The surface we are looking at belongs to an FeS cluster biogenesis domain-containing protein from Actinomycetota. Our binder, a nanobody, covers one face of a helix, strands rich in aromatic side chains, and the neighboring loops. Every structure and every effect on binding here comes from computation, not measurement.

Here is the target: MITLTDTAAVKVKELLQAEGADDMALRVAVRPGGCSGFSYEMFFDSDIAADDEQANYGEDVRVVVDPASAQLLVGATLDYKDGLNQAGFNIINPNATRSCGCGQSFS

And here is the starting nanobody: QLQLVESGGGLVQAGGSLRLSCTASGSTELMGWFRQGPGKEREFVAYIFWSAGSTYYADSVKGRFTISRDNAKNTLYLQMNSLKSEDTAVYYCAASPYLGFNDSAVWGKGTRVTVSS

Here is the predicted structure of the unmutated complex.
């Protein structure tokens, strides 16, 4: 199961509150591809399946991951930074075969 | 497919102001501005979470630049005030259908800003 840093959990809570979506969860999904070997999708979702893996951060933040994505995210961390070369949410995934700086990839 | 059209770049004297625009062809969760100066790596400038309206800035531009959006026009803006020669760069609009600028991000072709002393 992916782990959120304290800064990531706080940011997710802020976004949920600002959108009025306090009852939604953060969905994290991953598929093979991309320059790091994985492509990530992160969005707020109200459709939570019984076989989703879940983690809670306080009373207000729930993270959900489908079973297939959960296998690819073992030991992964979701962080939030406002850095010069990394902006916003970032996933640090030990299962990835390559490193790729966010914002250096062009499609 | 999401597409981005930037405009508003140009030549401006130090201390001047310029406003960049970027129009998106579809829905986004996150939009922002990056820039690449001569001989430098591309760097973050500012971004906005589209629905929430929350904004974030690089330290080098905080207090001088303002990012904003017009939901009805699907348009992102960057108001640049008190420009310095160090702000000279190609400015890129970026957008993502997700809450991060990972591999899903789409980039504009860039608009050049030149700040002369």
């Amino acid at each position: 199961m992916i782990t959120l840093t304290d800064t990531a959990a706080v940011k997710v809570k802020e976004l949920l509150q600002a959108e009025g979506a306090d009852d939604m969860a953060l969905r994290v999904a991953v598929r093979p591809g991309g320059c790091s070997g994985f492509s990530y999708e992160m969005f707020f979702d109200s459709d939570i399946a019984a076989d989703d893996e879940q983690a809670n951060y306080g009373e207000d933040v729930r993270v959900v991951v489908d079973p297939a994505s959960a296998q690819l995210l073992v030991g992964a961390t979701l962080d939030y930074k406002d850095g010069l070369n990394q902006a916003g949410f970032n996933i640090i995934n030990p299962n990835a075969t390559r490193s790729c700086g966010c914002g250096q990839s062009f499609s | 497919q999401l597409q981005l059209v930037e405009s508003g770049g140009g030549l401006v004297q130090a201390g001047g102001s310029l406003r960049l625009s970027c129009t998106a062809s579809g829905s986004t969760e996150l939009m922002g501005w990056f820039r690449q100066g001569p001989g430098k790596e591309r760097e973050f400038v500012a971004y906005i979470f589209w629905s929430a309206g929350s904004t974030y800035y690089a330290d080098s531009v905080k207090g001088r630049f303002t990012i904003s959006r017009d939901n009805a026009k699907n348009t992102l803006y960057l108001q640049m005030n008190s420009l310095k020669s160090e702000d000279t760069a190609v400015y890129y609009c970026a957008a993502s259908p997700y809450l991060g600028f990972n591999d899903s991000a789409v980039w504009g072709k860039g608009t050049r800003v030149t700040v002369s002393s």

We number sequentially along each chain, without an antibody scheme. At the start, the binder's Tyr98 and Leu99 lie along the target strand around Met42. Its Tyr47, Phe49 and Tyr56 meet the target's Tyr80, Asp82, Phe89 and the helix. Each candidate makes its substitutions in the running best, which for now is this starting nanobody.

## Candidate 1: positions 98 and 103

We begin with Tyr98→Ala and Asp103→Leu, both in CDR3, the third binding loop. The pair is predicted to be deleterious. Tyr98 ordinarily rests against the target's Glu41, Met42 and Phe43, while Asp103 touches target Gly34 and hydrogen-bonds to the backbone of Cys35. The variant cannot be placed reliably, so its contacts are unknown, and we cannot divide the blame.

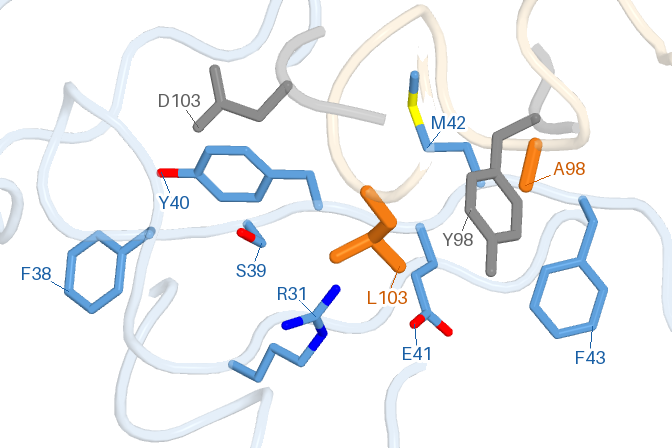
Tyr98→Ala and Asp103→Leu are overlaid on the earlier pose, with old side chains gray, new ones orange, and target residues, including Glu41, Met42 and Phe43, blue. In every panel, a dashed line is a polar contact in that particular model; some don't hold up in repeat predictions, and the text doesn't count them.

## Candidate 2: position 98

Tyr98→His alone is expected to give a weaker binder. Histidine keeps a ring, but no trustworthy pose emerges. Perhaps that smaller, more polar ring covers the target's Glu41 to Phe43 less well.

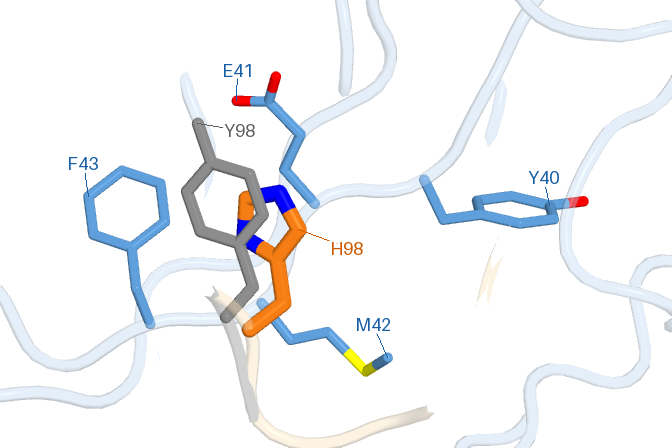
Tyr98→His appears beside target Glu41, Met42 and Phe43.

## Candidate 3: positions 49 and 56

Next come Phe49→Asn and Tyr56→Arg, together predicted to be deleterious. Phe49 sits in a hydrophobic patch formed by target Leu15, Tyr80 and Phe89. Tyr56 hydrogen-bonds to target Lys11 and leans on Asp82. The new arrangement is uncertain. A small amide seems poorly suited to that oily patch, though either substitution could be responsible.

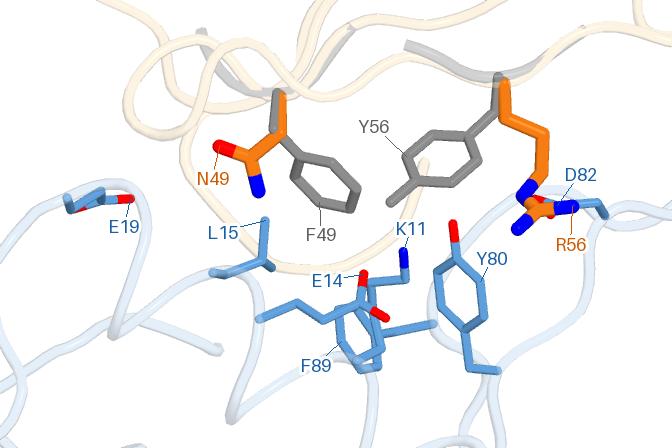
Phe49→Asn and Tyr56→Arg are overlaid on the earlier pose near target Lys11, Leu15, Asp82 and Phe89.

## Candidate 4: position 103

With Asp103→Thr, we expect a weaker binder. Aspartate meets the target loop at Gly34 and Cys35, and we have no dependable picture of threonine there. It removes a charge and adds a branch next to the backbone; this candidate alone cannot say which matters.

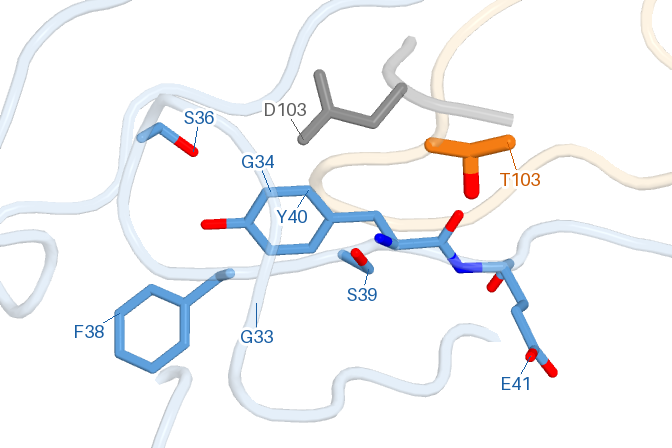
Asp103→Thr is superimposed on the earlier pose by target Gly34, Ser36 and Ser39.

## Candidate 5: position 98

Tyr98→Arg is predicted to be deleterious. You might imagine arginine pairing with the target's Glu41, but no reliable complex supports that. A positive charge apparently cannot replace tyrosine's broad ring against the strand.

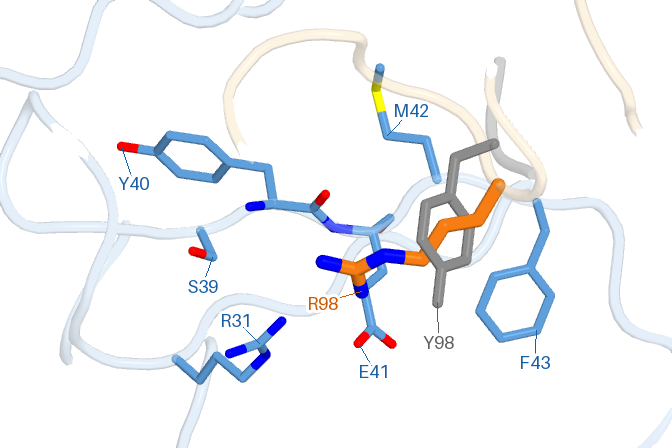
Tyr98→Arg is laid onto the earlier pose alongside target Glu41, Met42 and Phe43.

## Candidate 6: position 47

Now Tyr47→Leu, just ahead of the second binding loop: this is expected to be a weaker binder. Tyrosine hydrogen-bonds to the target's Tyr80, Asp82 and Gly88 backbone, while lying against Ala87 and Gly88. Leucine's placement is unresolved, but its side chain cannot form hydrogen bonds, which plausibly explains the loss.

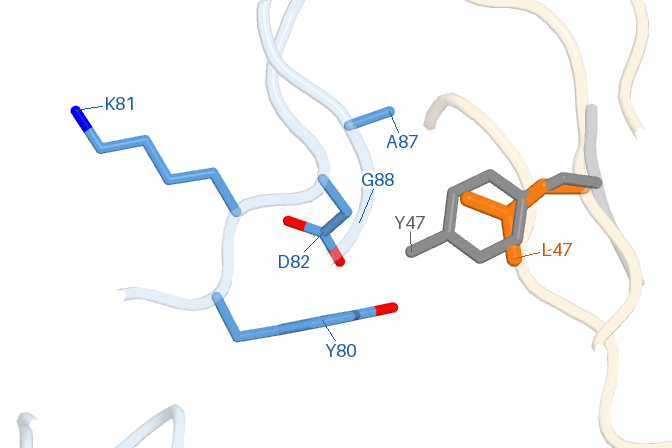
Tyr47→Leu is shown with target Tyr80, Asp82, Ala87 and Gly88.

## Candidate 7: position 98

For Tyr98→Lys, the predicted effect is deleterious. A flexible, charged chain replaces the ring resting on target Glu41 to Phe43, and the pose becomes uncertain. As with arginine, the likely lesson is that shape counts for more here than complementary charge.

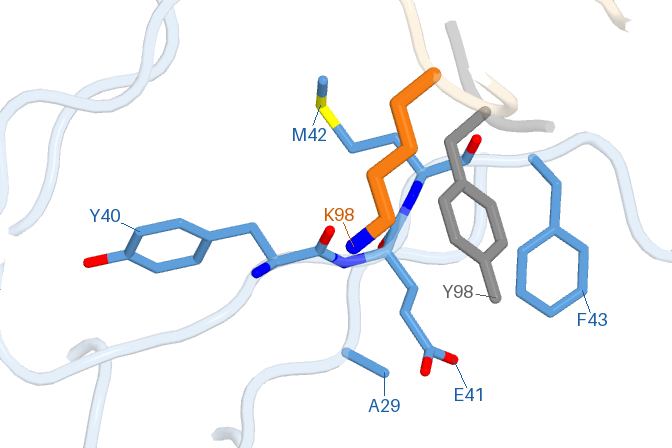
Tyr98→Lys is overlaid on the earlier pose beside target Tyr40 through Phe43.

## Candidate 8: positions 56 and 98

Combining Tyr56→Asn with Tyr98→Leu is expected to yield a weaker binder. We remove one ring from the target's Lys11 and Asp82, and another from its Met42 strand. Neither replacement can be located with confidence, so reduced packing at either site remains a possible cause.

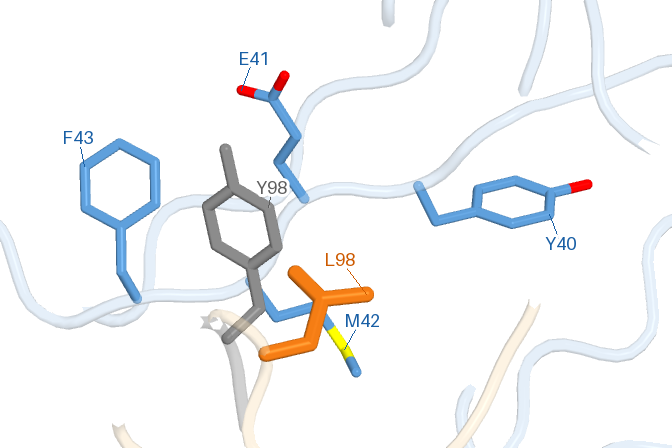
Tyr98→Leu is superimposed on the earlier pose with target Tyr40 through Phe43.

## Candidate 9: position 99

Leu99→Ile is predicted to be deleterious. Leucine nestles among target Met42, Phe44 and Phe89, and its backbone hydrogen-bonds to that of Met42. Isoleucine is similarly hydrophobic, yet gives no settled pose. Moving the branch closer to the backbone may disturb both the fit and that pairing.

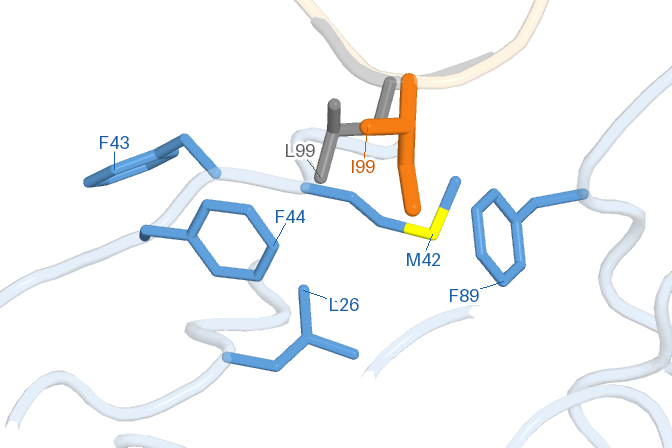
Leu99→Ile is laid onto the earlier pose among target Met42, Phe44 and Phe89.

## Candidate 10: position 51

Ser51→Arg, in the second binding loop, is predicted to be beneficial. Serine simply rests against Glu19 on the target helix. Arginine keeps that contact and adds a salt bridge, its long side chain bringing positive charge to the carboxylate. That probably accounts for the gain, and we carry Arg51 forward in the running best.

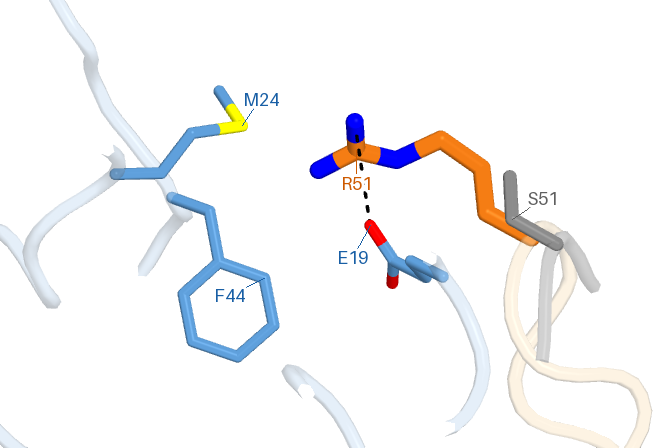
Ser51→Arg appears with target Glu19, Met24 and Phe44.

## Candidate 11: positions 51 and 98

With Arg51→Leu and Tyr98→His, the nanobody is expected to be a much weaker binder. Leucine cannot keep the salt bridge to target Glu19. We also give up Tyr98, which in the running best hydrogen-bonds to target Glu41 besides covering the strand. The new contacts are unknown, but the earlier single substitutions suggest that both changes contribute.

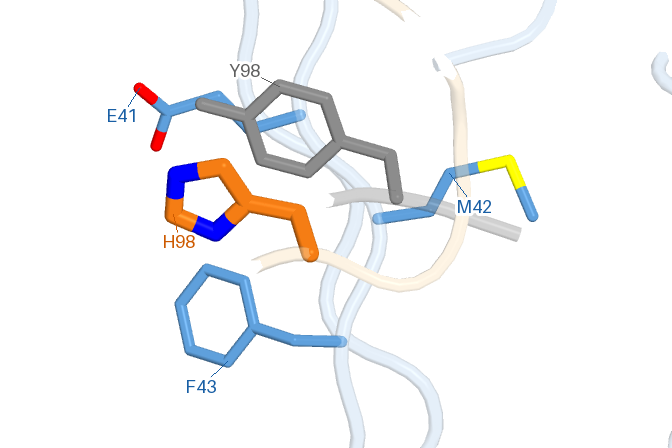
Tyr98→His is drawn against target Glu41, Met42 and Phe43.

## Candidate 12: position 52

Ala52→Tyr is predicted to be deleterious. Alanine's methyl group touches Leu15 on the target helix. There may be too little room for a large ring, although without a credible pose we cannot point to a clash.

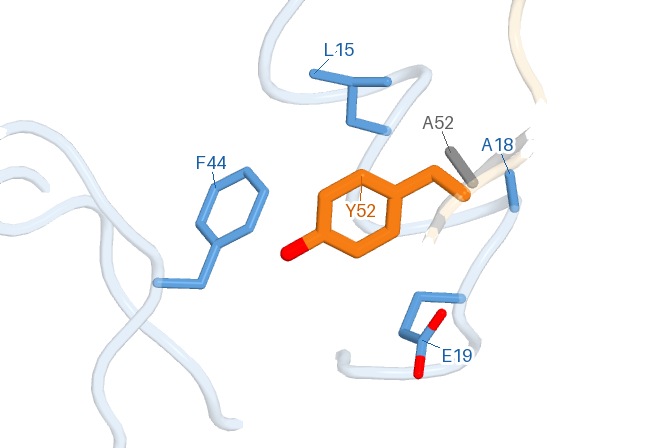
Ala52→Tyr is shown near target Leu15, Ala18 and Glu19.

## Candidate 13: positions 29 and 103

Glu29→Asp, in the first binding loop, comes with Asp103→Gly, and the prediction is strongly deleterious. Glu29 lies near the target's Glu19, a like charge, and aspartate keeps that charge. Asp103 touches target Gly34; glycine removes the side chain and may loosen CDR3. With the variant's placement uncertain, the contacts do not explain so large a loss.

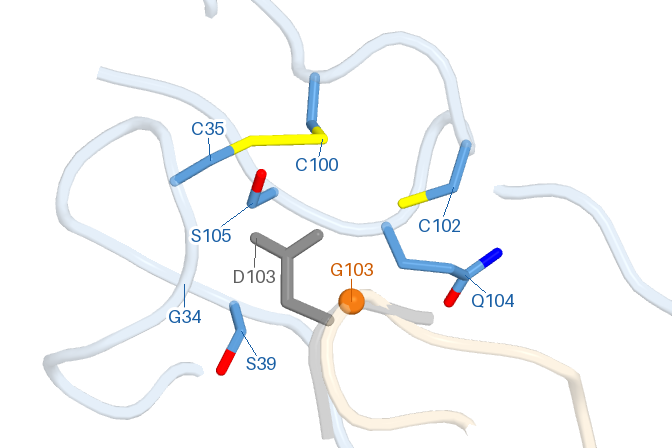
Asp103→Gly appears beside target Gly34, Cys35 and Ser39.

## Candidate 14: position 100

Gly100→Ala is expected to make a stronger binder. Glycine only grazes target Met42, whereas alanine reaches target Phe106, which the binder's Asn102 now contacts too. The methyl group may help by adding hydrophobic surface, steadying CDR3, or both. Ala100 joins Arg51 in the running best.

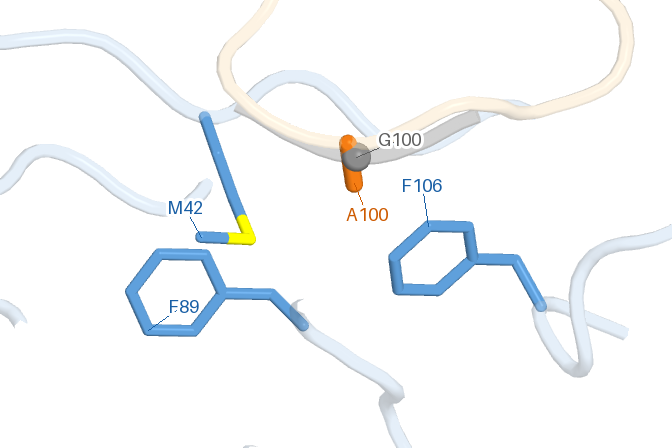
Gly100→Ala is drawn with target Met42, Phe89 and Phe106.

## Candidate 15: position 49

Phe49→Leu is predicted to be strongly deleterious. Phenylalanine spans the target's Leu15, Tyr80 and Phe89, and with leucine the complex is no longer well defined. Hydrophobicity alone seems insufficient: this patch probably needs the reach and flat face of a ring.

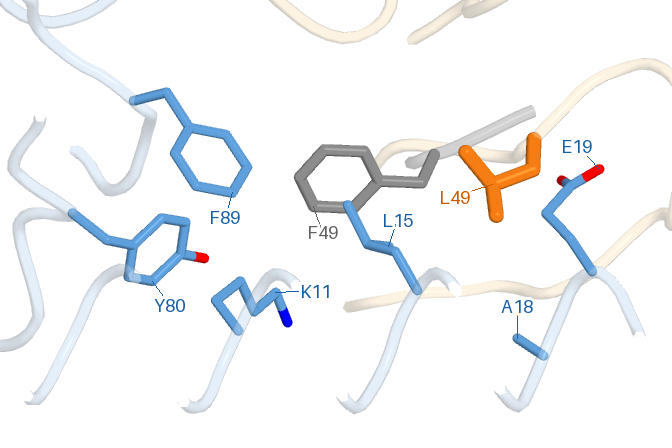
Phe49→Leu is shown among target Leu15, Tyr80 and Phe89.

## Candidate 16: positions 47 and 54

From Tyr47→Lys with Ser54→Arg, we expect a much weaker binder. Ser54 merely brushes target Leu15, while Tyr47 hydrogen-bonds to target Tyr80 and the Gly88 backbone and lies against Ala87. We cannot place the new side chains. Losing tyrosine is the natural suspect, given the earlier leucine result, but arginine's effect is not isolated.

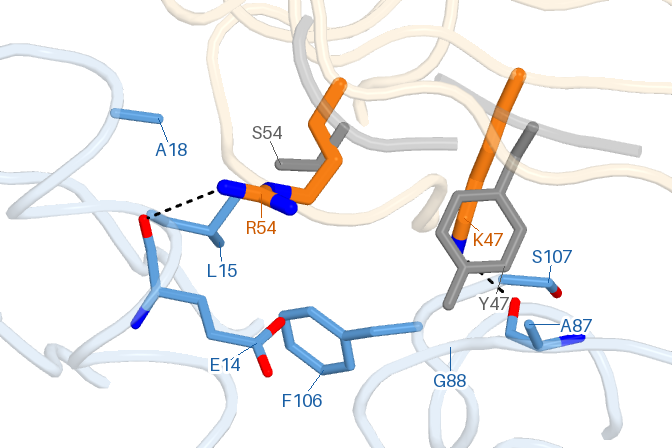
Tyr47→Lys and Ser54→Arg appear with target Glu14, Leu15, Ala87 and Gly88.

## Candidate 17: position 103

Asp103→Ser is predicted to be neutral. The hydrogen bond to the target's Cys35 backbone gives way to a glancing contact with its Ser39. So neither that bond nor the charge seems essential in this background, and threonine's earlier trouble may have been its branching. The running best keeps Asp103.

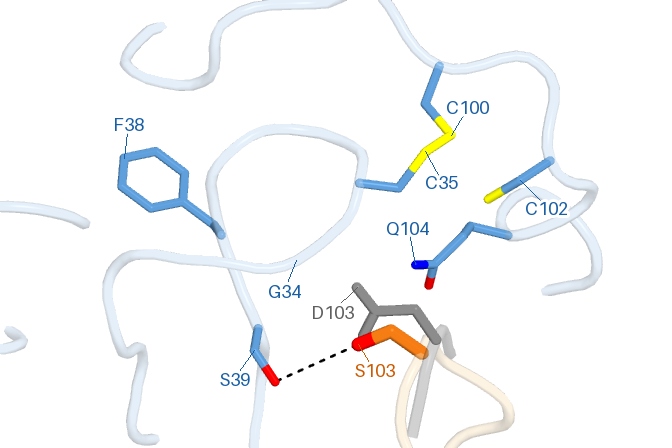
Asp103→Ser is drawn near target Gly34, Cys35 and Ser39.

## Candidate 18: positions 99 and 103

Together, Leu99→Lys and Asp103→Val are predicted to be strongly deleterious. Leu99 now lies against target Met42, Phe43 and Phe44, an unwelcoming place for a charge. Valine, branched like threonine, replaces the aspartate that bonds to target Cys35. Either could hurt, and there is no reliable pose to distinguish them.

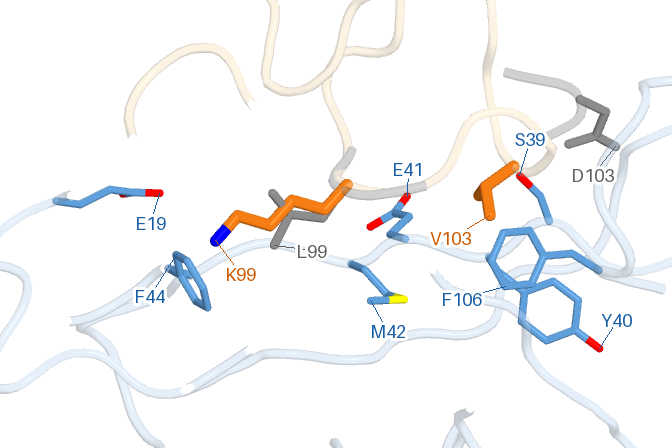
Leu99→Lys and Asp103→Val are overlaid on the earlier pose by target Ser39, Met42 and Phe44.

## Candidate 19: positions 54 and 56

With Ser54→Ile and Tyr56→Lys, the nanobody is expected to be a much stronger binder. Where serine hardly reaches target Leu15, isoleucine lies across Glu14, Leu15 and Ala18 of the helix. Lysine keeps tyrosine's contact with target Asp82 and adds a salt bridge. Elsewhere, binder Phe34 gains contact with target Ala87 and Phe106, while binder Asn102 leaves Phe106. Both helix coverage and charge pairing plausibly help, though we cannot separate their shares. Both substitutions enter the running best.

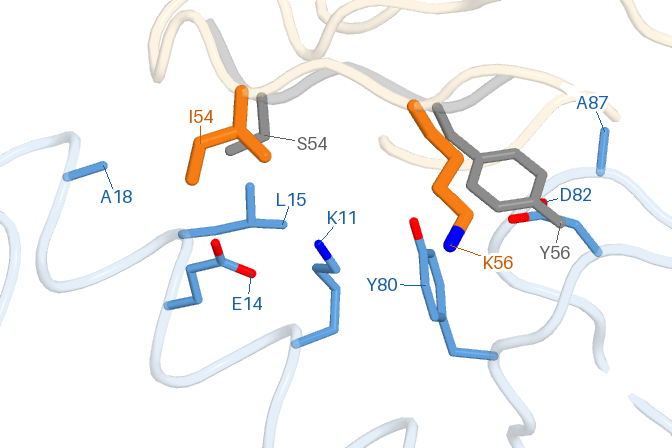
Ser54→Ile and Tyr56→Lys are shown with target Glu14, Leu15, Ala18 and Asp82.

## What this target wants

The best design overall carries Ser51→Arg, Ser54→Ile, Tyr56→Lys and Gly100→Ala. Its interface is confidently modelled, and it is expected to be a much stronger binder than the starting nanobody.

Here is its sequence: QLQLVESGGGLVQAGGSLRLSCTASGSTELMGWFRQGPGKEREFVAYIFWRAGITKYADSVKGRFTISRDNAKNTLYLQMNSLKSEDTAVYYCAASPYLAFNDSAVWGKGTRVTVSS

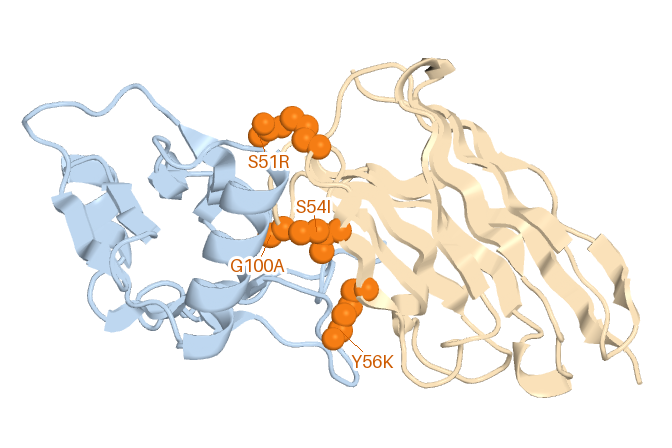
The whole final complex shows the target in pale blue and the binder in pale orange, with side chains that differ from the start as orange spheres.

The predictions favor keeping a closely fitted aromatic and hydrophobic center. Binder Tyr47 offers a ring and hydrogen bonds to target Tyr80 and Asp82, and binder Phe49 fills the patch of target Leu15, Tyr80 and Phe89. In CDR3, Tyr98 covers the target's Glu41 to Phe43, while Leu99 adds nonpolar packing and a backbone hydrogen bond to target Met42.

Around that center, they favor positive side chains facing acidic ones: binder Arg51 at target Glu19, and binder Lys56 at target Asp82. They also favor modest hydrophobic additions. Binder Ile54, tested only together with Lys56, covers the helix, and binder Ala100 ends up against target Phe89.

What they disfavor is trading away the binder's rings at 47, 49 or 98, changing the shape of Leu99, or putting a bulky side chain at 52. At 103, aspartate or serine is acceptable, while threonine is not favored. On this surface, the predicted gains come from preserving the central fit and improving the contacts around it.